A tryptophan sits on a loop just past a short β-strand in the target, a peptidase S74 domain-containing protein from Streptomycetaceae. The starting design, an 82-residue minibinder, gathers nonpolar side chains around its ring.

Target sequence: MRIFRRRSRTADRGDPARLRAETRESSGVAPVGPVNGYAVLETVAALPISTWRYLWEPEGVRHLGPMAQDWHAAFGFNQDDTTIPVVDGLGVALVCIQALHRRVEELTAEMDRLRQAASVNTSGAA

Starting binder: GIVNVEVTVRFKKGDEPKRARATAPLEVETMDELEDKSRRLASETKHAAFRKEGLNPSEVPIDIEIGPDPEQLAALLAAEAQ

Structure prediction before any mutation:
């Protein structure tokens, strides 16, 4: 196997001269704000997750996660479809955590309103 | 060089085990390329299988085995050692 030095596409993809206030793509990897987190969460919920092993690795070595091609299709054409940048994967995960936290808060508040309404309907005896 | 890679995708439709396989020659110069192109073949094989069965891949457990022909892998590694 010959050693081949590939030109890093990550450096080219991050060209700051092209990146202005409108650097966000419509592909689903959006700058995270609390409002857009539900869209990212929906995208992650649809993302295929698999396990895999390479037959050239020891039998006990397994991998878990989305495949890079699926990640790229879900989050846009600005990223190379051969890798998932760790910082982007972590960023998406944090956005999803914040969105889930907000959803739990919303559901909790709705349950409290329904519980209080049920108390009123039992004529205050409860 | 060219490495023949076989992908086996295992999943279930209901309780019925299903298996999809694909083999393709992949032109690769490094182990990184072998891994990258093999995962692409695996993703394509997975998507084709789930489209055929009408399944949602995000809700079905998926396990994939990826491997070159063992003889070709040995030859590839021997060429690197030269």
């Amino acid at each position: 196997m010959r050693i081949f030095r590939r030109r890093s596409r990550t450096a080219d993809r991050g060209d700051p001269a092209r990146l202005r206030a409108e650097t966000r793509e419509s592909s689903g990897v959006a700058p995270v704000g609390p409002v857009n987190g539900y869209a990212v969460l929906e995208t992650v919920a649809a993302l295929p997750i698999s396990t895999w092993r390479y037959l050239w690795e020891p039998e006990g070595v397994r991998h878990l996660g989305p495949m890079a091609q699926d990640w790229h299709a879900a989050f846009g054409f600005n990223q190379d479809d051969t890798t998932i940048p760790v910082v982007d994967g972590l960023g998406v995960a944090l956005v999803c955590i914040q969105a889930l936290h907000r959803r739990v808060e919303e559901l909790t508040a709705e349950m409290d309103r329904l519980r209080q309404a049920a108390s009123v309907n039992t004529s205050g005896a409860a | 060089g060219i490495v023949n890679v076989e992908v086996t995708v295992r999943f279930k439709k209901g309780d019925e085990p299903k298996r999809a396989r694909a083999t393709a020659p992949l032109e690769v110069e490094t182990m990184d390329e072998l891994e990258d192109k093999s995962r692409r073949l695996a993703s394509e094989t997975k998507h084709a299988a789930f489209r055929k069965e009408g399944l949602n891949p995000s809700e079905v457990p998926i396990d994939i085995e990826i491997g070159p022909d063992p003889e070709q892998l040995a030859a590839l590694l021997a060429a690197e050692a030269q």

That tryptophan is Trp56, and the binder meets it with Met31, Leu34, Pro68 and Leu73. The binder's third strand pairs with the target's backbone from Thr51 to Leu55, while its first helix lies across target Tyr54, Met67 and Asp70.

The structures and binding effects here all come from prediction, so they are plausible guesses rather than measurements. Each variant is compared with the parent sequence, the best design so far, and only an improvement replaces it.

## Variant 1: R40E, E44P and E65V

Together, R40E, E44P and E65V leave predicted binding about the same. On the first helix, binder position 40 trades a salt bridge with target Asp81 for packing against Gln69 and Thr82, while Ser43 loses hold of target Gln69. On the third strand, Val65 touches target Leu55, replacing a salt bridge to Arg53. The gains may offset the losses.

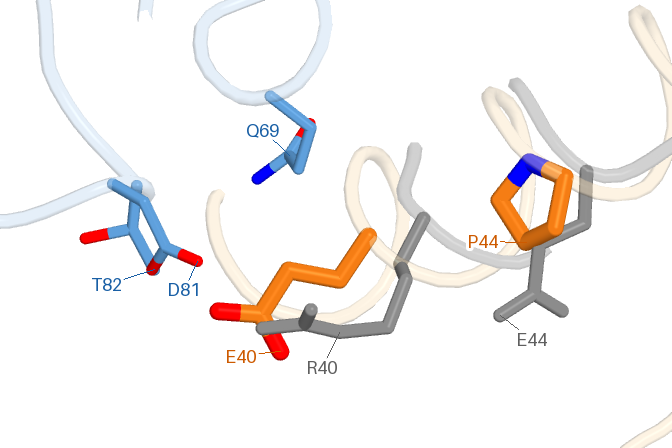
R40E and E44P near target Gln69, Asp81 and Thr82, with old side chains in gray, new ones in orange and target residues in blue. Each close-up shows one of several predicted models, with close polar atoms joined by dashes; the text counts only contacts that most of the models share.

## Variant 2: I66W and G67V

The third-strand mutations I66W and G67V are predicted to weaken binding. Binder Ile66 rests against target Trp52 and Tyr54 and makes backbone hydrogen bonds to Arg53 and Leu55. The variant has no reliable placement on the target, perhaps because one or both larger side chains crowd the paired strands.

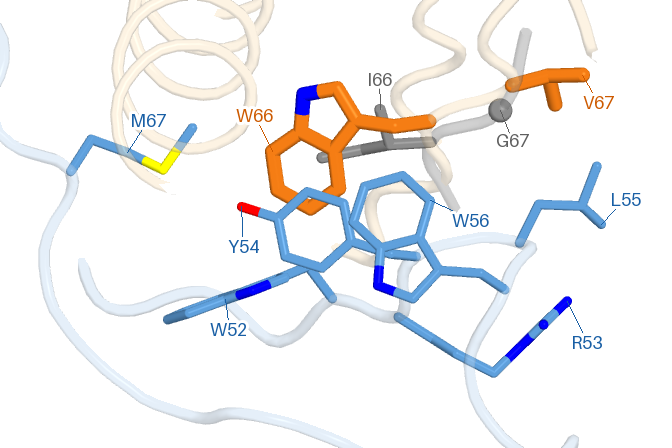
I66W and G67V beside target Trp52 through Trp56 and Met67.

## Variant 3: T30F and E35R

T30F with E35R is predicted to strengthen binding, and both enter the parent sequence. In a binder loop, Phe30 lies against target Arg2 and Arg7, where threonine only grazed Arg2. On the first helix, Arg35 keeps the contact with target Tyr54 and removes a negative charge from beside Glu57. Either the added packing or the relieved repulsion could explain the gain.

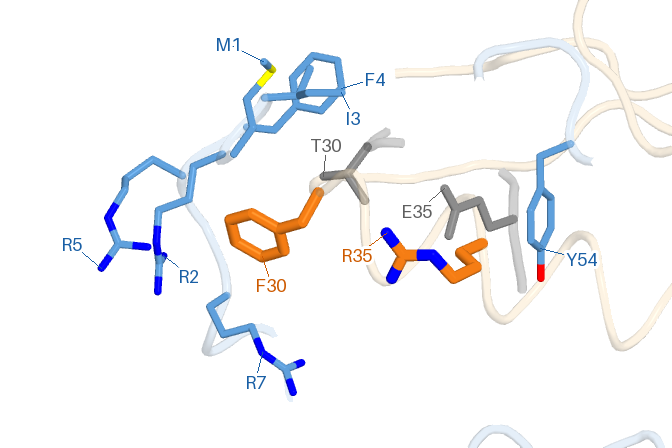
E35R and T30F with target Tyr54 and N-terminal residues including Arg2 and Arg7.

## Variant 4: E44Y

E44Y alone is predicted to weaken binding sharply. Binder Glu44, on the first helix, only brushes target Gln69, yet tyrosine leaves no dependable model of the complex. Proline was tolerated here in variant 1, so the ring's bulk may be the problem, though the contacts do not explain so large an effect.

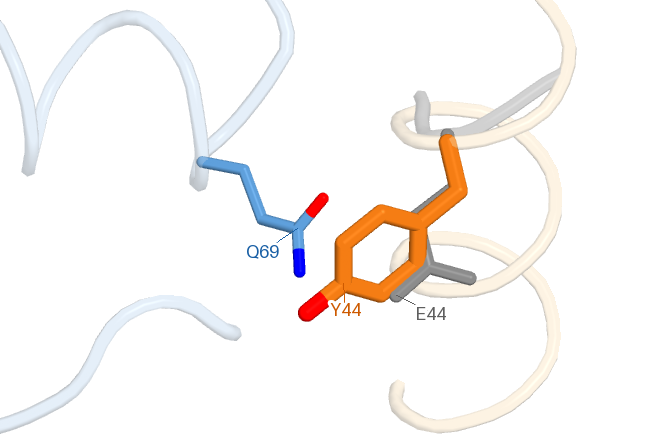
E44Y near target Gln69, with the variant overlaid on the earlier pose.

## Variant 5: D36S and D63E

With D36S and D63E, predicted binding holds steady. Binder Ser36 touches target Thr82 as aspartate did. On the third strand, the longer Glu63 gives up a hydrogen bond to target Thr51 and a salt bridge to Arg62, which suggests that these links are dispensable.

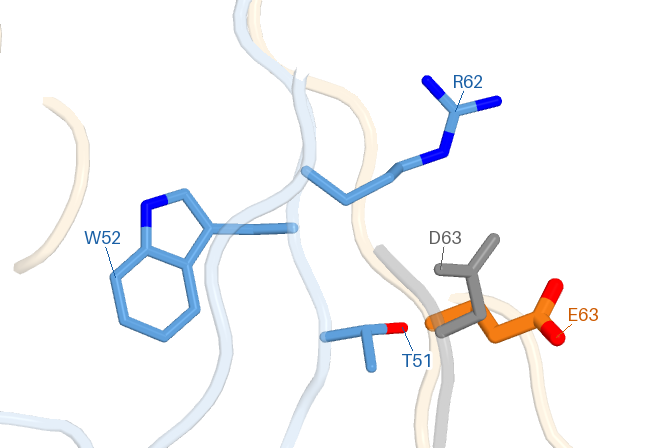
D63E beside target Thr51, Trp52 and Arg62.

## Variant 6: E29K

The charge reversal E29K makes little difference to predicted binding. This binder loop residue loses its backbone hydrogen bond to target Ile3, and lysine finds no lasting partner. That tie to the target's N-terminus seems to contribute little.

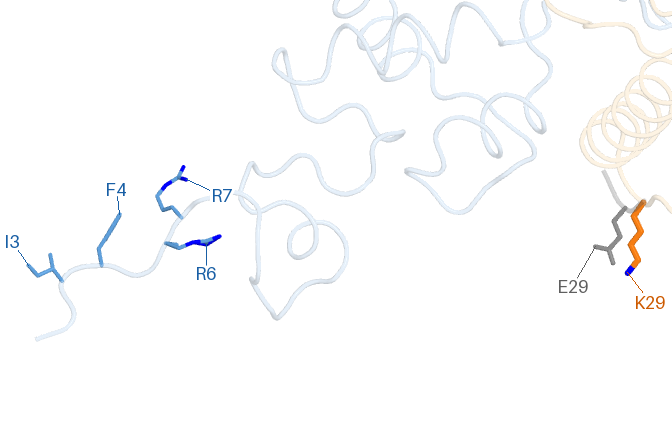
E29K near target Ile3, Phe4, Arg6 and Arg7.

## Variant 7: L73F and E80Q

L73F and E80Q, on the second helix, are predicted to leave binding essentially unchanged. Binder Phe73 covers target Trp56 as leucine did, so either hydrophobic side chain appears to serve. Gln80 lets go of target Met1 and Ile3 with no evident net cost.

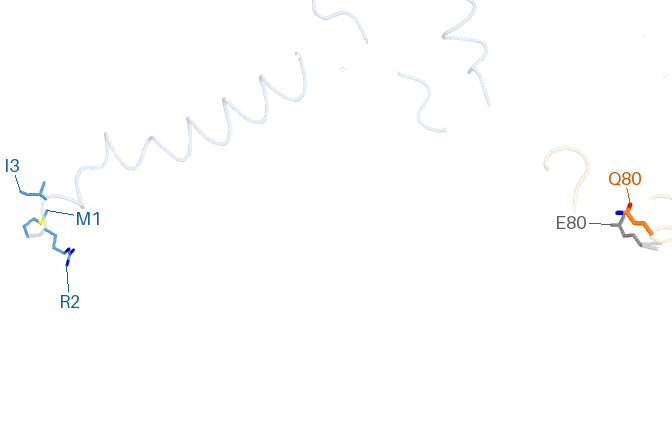
E80Q with target Met1, Arg2 and Ile3.

## Variant 8: I66E

I66E is predicted to weaken binding greatly, and no convincing bound arrangement emerges. The mutation puts a carboxylate where the binder's isoleucine lay against target Trp52 and Tyr54. This probably sacrifices hydrophobic packing and adds the cost of taking a charge out of water.

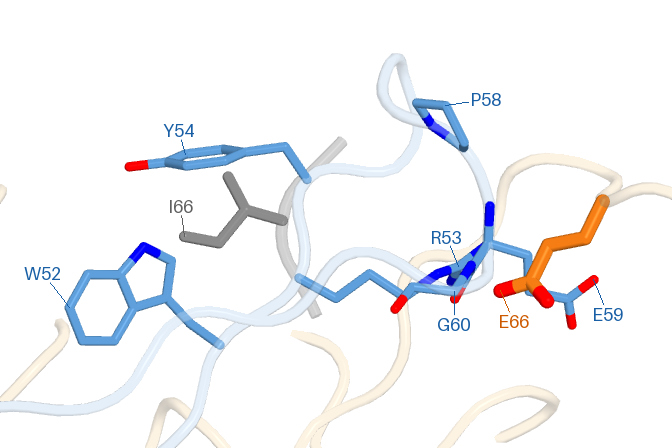
I66E overlaid on the earlier pose, near target Trp52, Arg53, Tyr54 and Glu59.

## Variant 9: K46M

K46M is predicted to strengthen binding and is carried forward. Binder Lys46, on the first helix, formed a salt bridge with target Asp70, whereas methionine settles against target Pro48. Salt bridges must compete with water, so a flexible nonpolar chain on the proline ring may be worth more here.

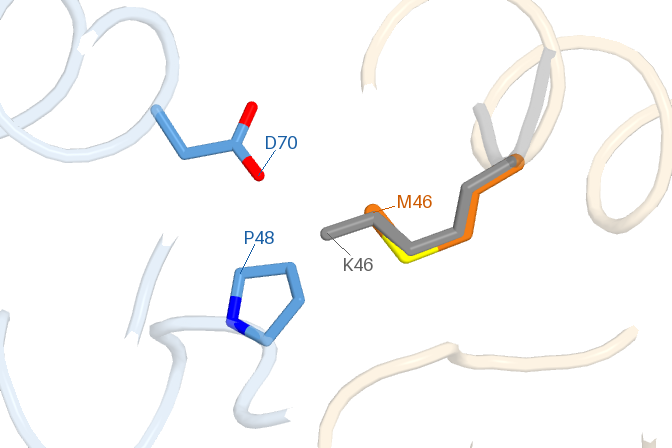
K46M with target Pro48 and Asp70, the old binder overlaid on the new pose.

## Variant 10: R39Q

Predicted binding strengthens with R39Q, which joins the parent sequence. On the binder's first helix, glutamine preserves arginine's hydrogen bond to target Tyr54 and its contact with Met67. It leaves target Trp52 and bonds to the backbone of Ala68 instead of Thr82. The shorter, neutral amide may fit this partly nonpolar spot better while still satisfying its polar groups.

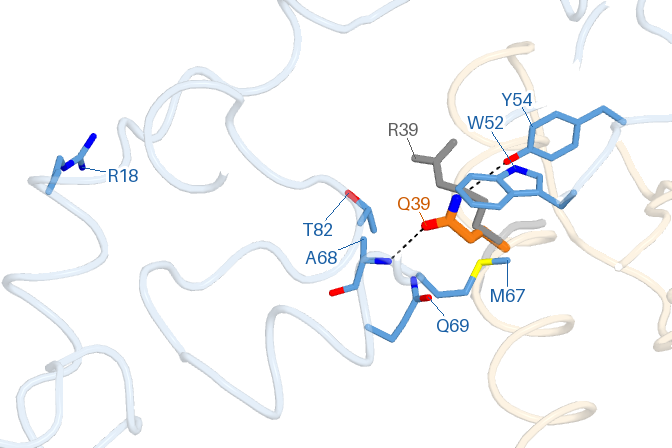
R39Q among target Trp52, Tyr54, Met67, Ala68 and Thr82.

## Variant 11: D32Q and I62L

The pair D32Q and I62L is predicted to weaken binding. Binder position 32 has no stable target contact either way, and Leu62 retains the packing on target Ser50 and the backbone bond to Thr51. The contacts offer no explanation, although β-branched isoleucine generally suits a strand better than leucine does.

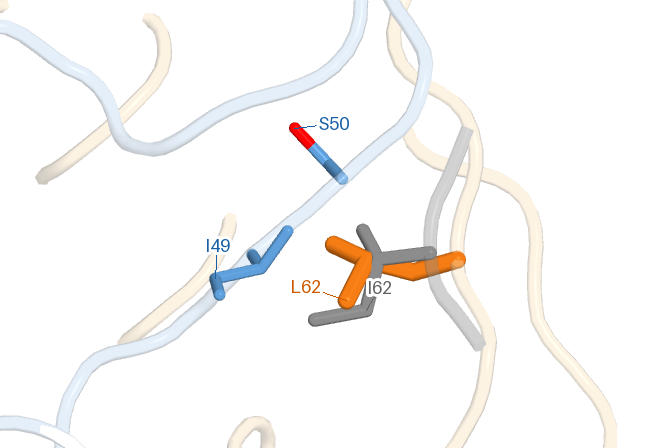
I62L beside target Ile49 and Ser50, the old binder overlaid on the new pose.

## Variant 12: F30M

F30M has no appreciable effect on predicted binding, although the binder loop loses its packing against target Arg2 and Arg7. The ring therefore looks optional. This hints that E35R mattered more in variant 3, but that mutation is never tested alone.

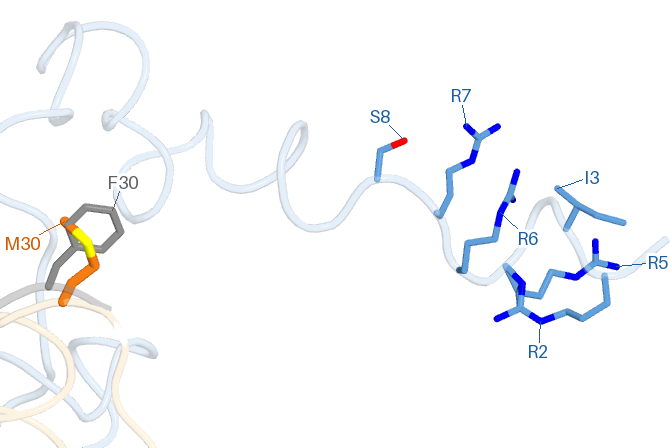
F30M near target Arg2, Arg7 and their neighbors.

## Variant 13: R35K, D36N and P68A

Combining R35K, D36N and P68A is predicted to weaken binding substantially. Binder Lys35 keeps arginine's contacts with target Tyr54 and Glu57 and adds Trp56, while Asn36 still touches target Thr82. Binder Ala68 scarcely reaches the Trp56 ring that proline covered, and Gln39 loses its bond to the target's backbone. These losses may contribute, but no single mutation can be blamed.

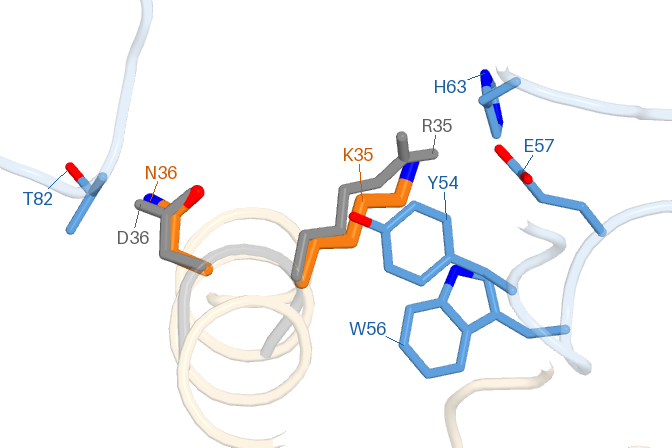
R35K and D36N with target Tyr54, Trp56, Glu57 and Thr82.

## Variant 14: R35K, R40H and D63L

For R35K, R40H and D63L, the prediction is much weaker binding. Binder His40 replaces the salt bridge to target Asp81 with a hydrogen bond, and Leu63 drops the polar links to target Thr51 and Arg62. The binder shifts, and its Gln39 again loses the bond to the target's backbone. Lys35 keeps its salt bridge, but its presence in both this variant and the previous one makes it a suspect.

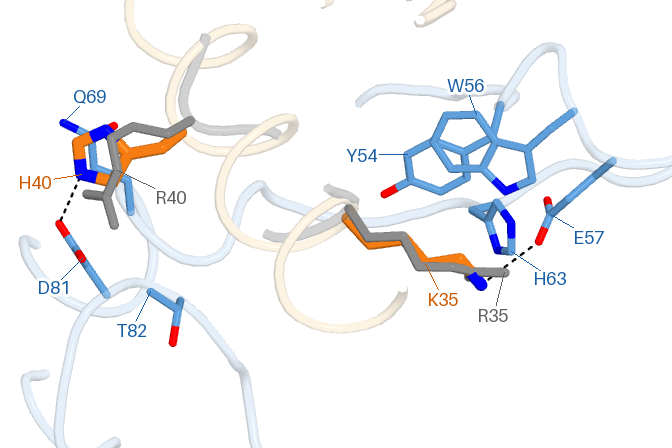
R35K and R40H with target Tyr54, Trp56, Glu57, Gln69 and Asp81.

## Variant 15: E29R, F30L and L77I

E29R, F30L and L77I together are predicted to weaken binding severely. In the parent sequence, these binder positions all touch the target's N-terminal stretch, and the variant cannot be placed with confidence. Single mutations at 29 and 30 were tolerated, so the cause may be the combination or β-branched Ile77 in the second helix. The contacts cannot settle it.

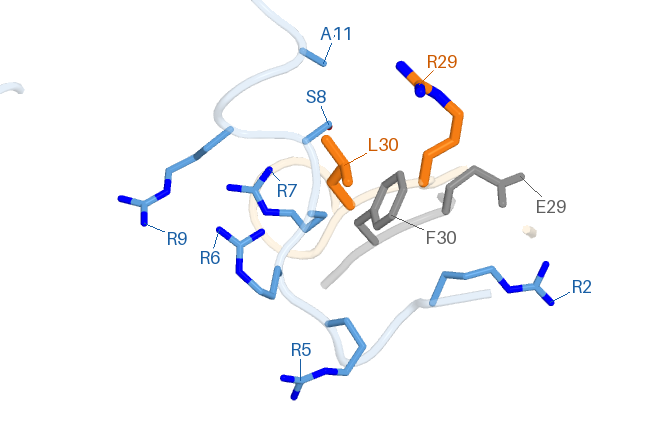
F30L and E29R overlaid on the earlier pose, near target Arg2, Arg5, Arg6 and Arg7.

## Variant 16: V3M, E29I and I66L

With V3M, E29I and I66L, predicted binding weakens markedly and the bound position becomes uncertain. Binder Val3 and Glu29 sat by target Ile3, while Ile66 lay against target Tyr54 and Trp56. Given the other results at position 66, even leucine's different branching may disturb the fit, though its effect is not isolated.

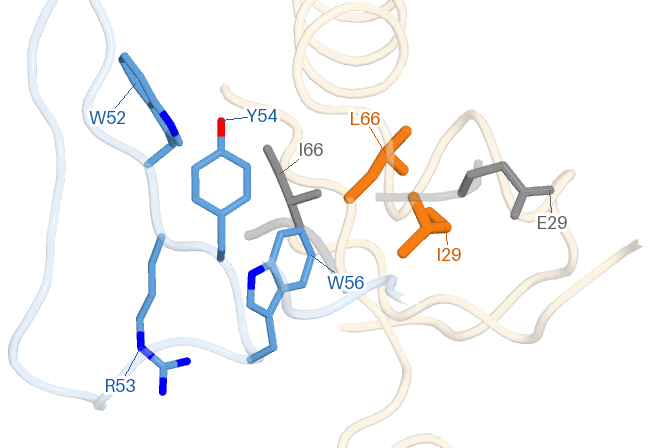
I66L and E29I overlaid on the earlier pose, with target Trp52, Arg53, Tyr54 and Trp56.

## Variant 17: L26V, D36R and P68A

L26V, D36R and P68A are predicted to strengthen binding, and all are kept. Binder Arg36 adds a hydrogen bond to target Thr82 and reaches Thr83. The binder shifts, gaining backbone-mediated hydrogen bonds from Arg35 to target Tyr54 and from Arg40 to target Gln69. This time binder Ala68 stays against target Trp56, while Val26 remains outside the interface. Arginine's reach is a plausible cause, but the credit cannot be divided.

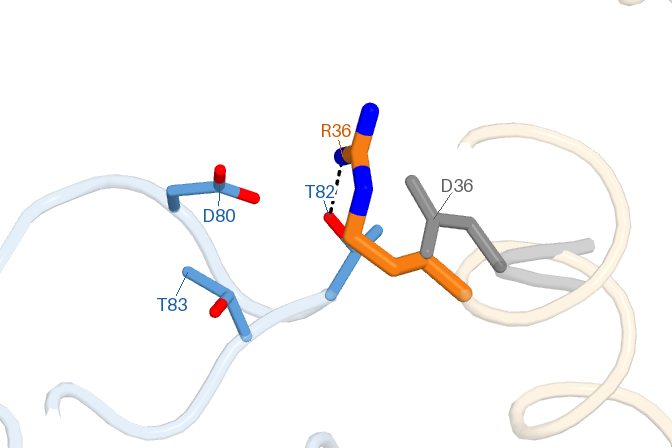
D36R beside target Asp80, Thr82 and Thr83.

## What this target wants

Variant 17 is the best design overall and is predicted to bind far more strongly than the start. It carries L26V, T30F, E35R, D36R, R39Q, K46M and P68A.

Final binder: GIVNVEVTVRFKKGDEPKRARATAPVEVEFMDELRRKSQRLASETMHAAFRKEGLNPSEVPIDIEIGADPEQLAALLAAEAQ

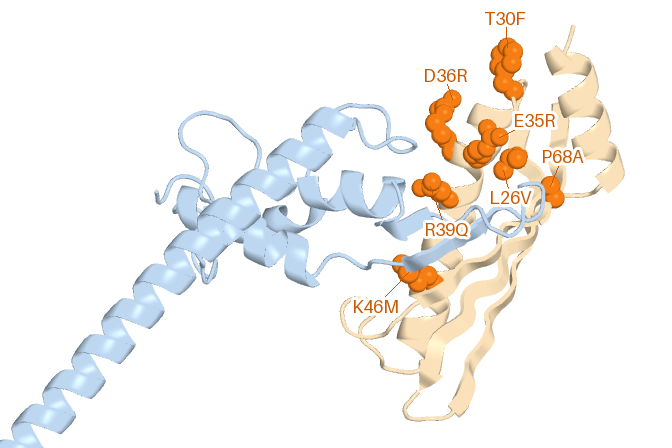
The final complex, with the target in pale blue, the binder in pale orange and side chains that differ from the start as orange spheres.

The predictions favor a binder strand that pairs with target Thr51, Arg53 and Leu55 through isoleucines at 62, 64 and 66. They also favor nonpolar cover for target Trp56, supplied by binder Met31, Leu34, Ala68 and Leu73.

Along the binder's first helix, the preferred pattern is arginine at 35 by target Glu57, arginine at 36 by Thr82, a neutral amide at 39 between Tyr54 and the Ala68 backbone, and a hydrophobic chain at 46 on Pro48. Binder Ser43 and His47 provide hydrogen bonds to target Asp70.

The predictions argue most clearly against a negative charge at binder position 66 and tyrosine at 44. More tentatively, they discourage other replacements for Ile66, leucine at 62 and lysine at 35. Individual contacts with the target's N-terminus look expendable, but changing several of those binder positions at once appears risky.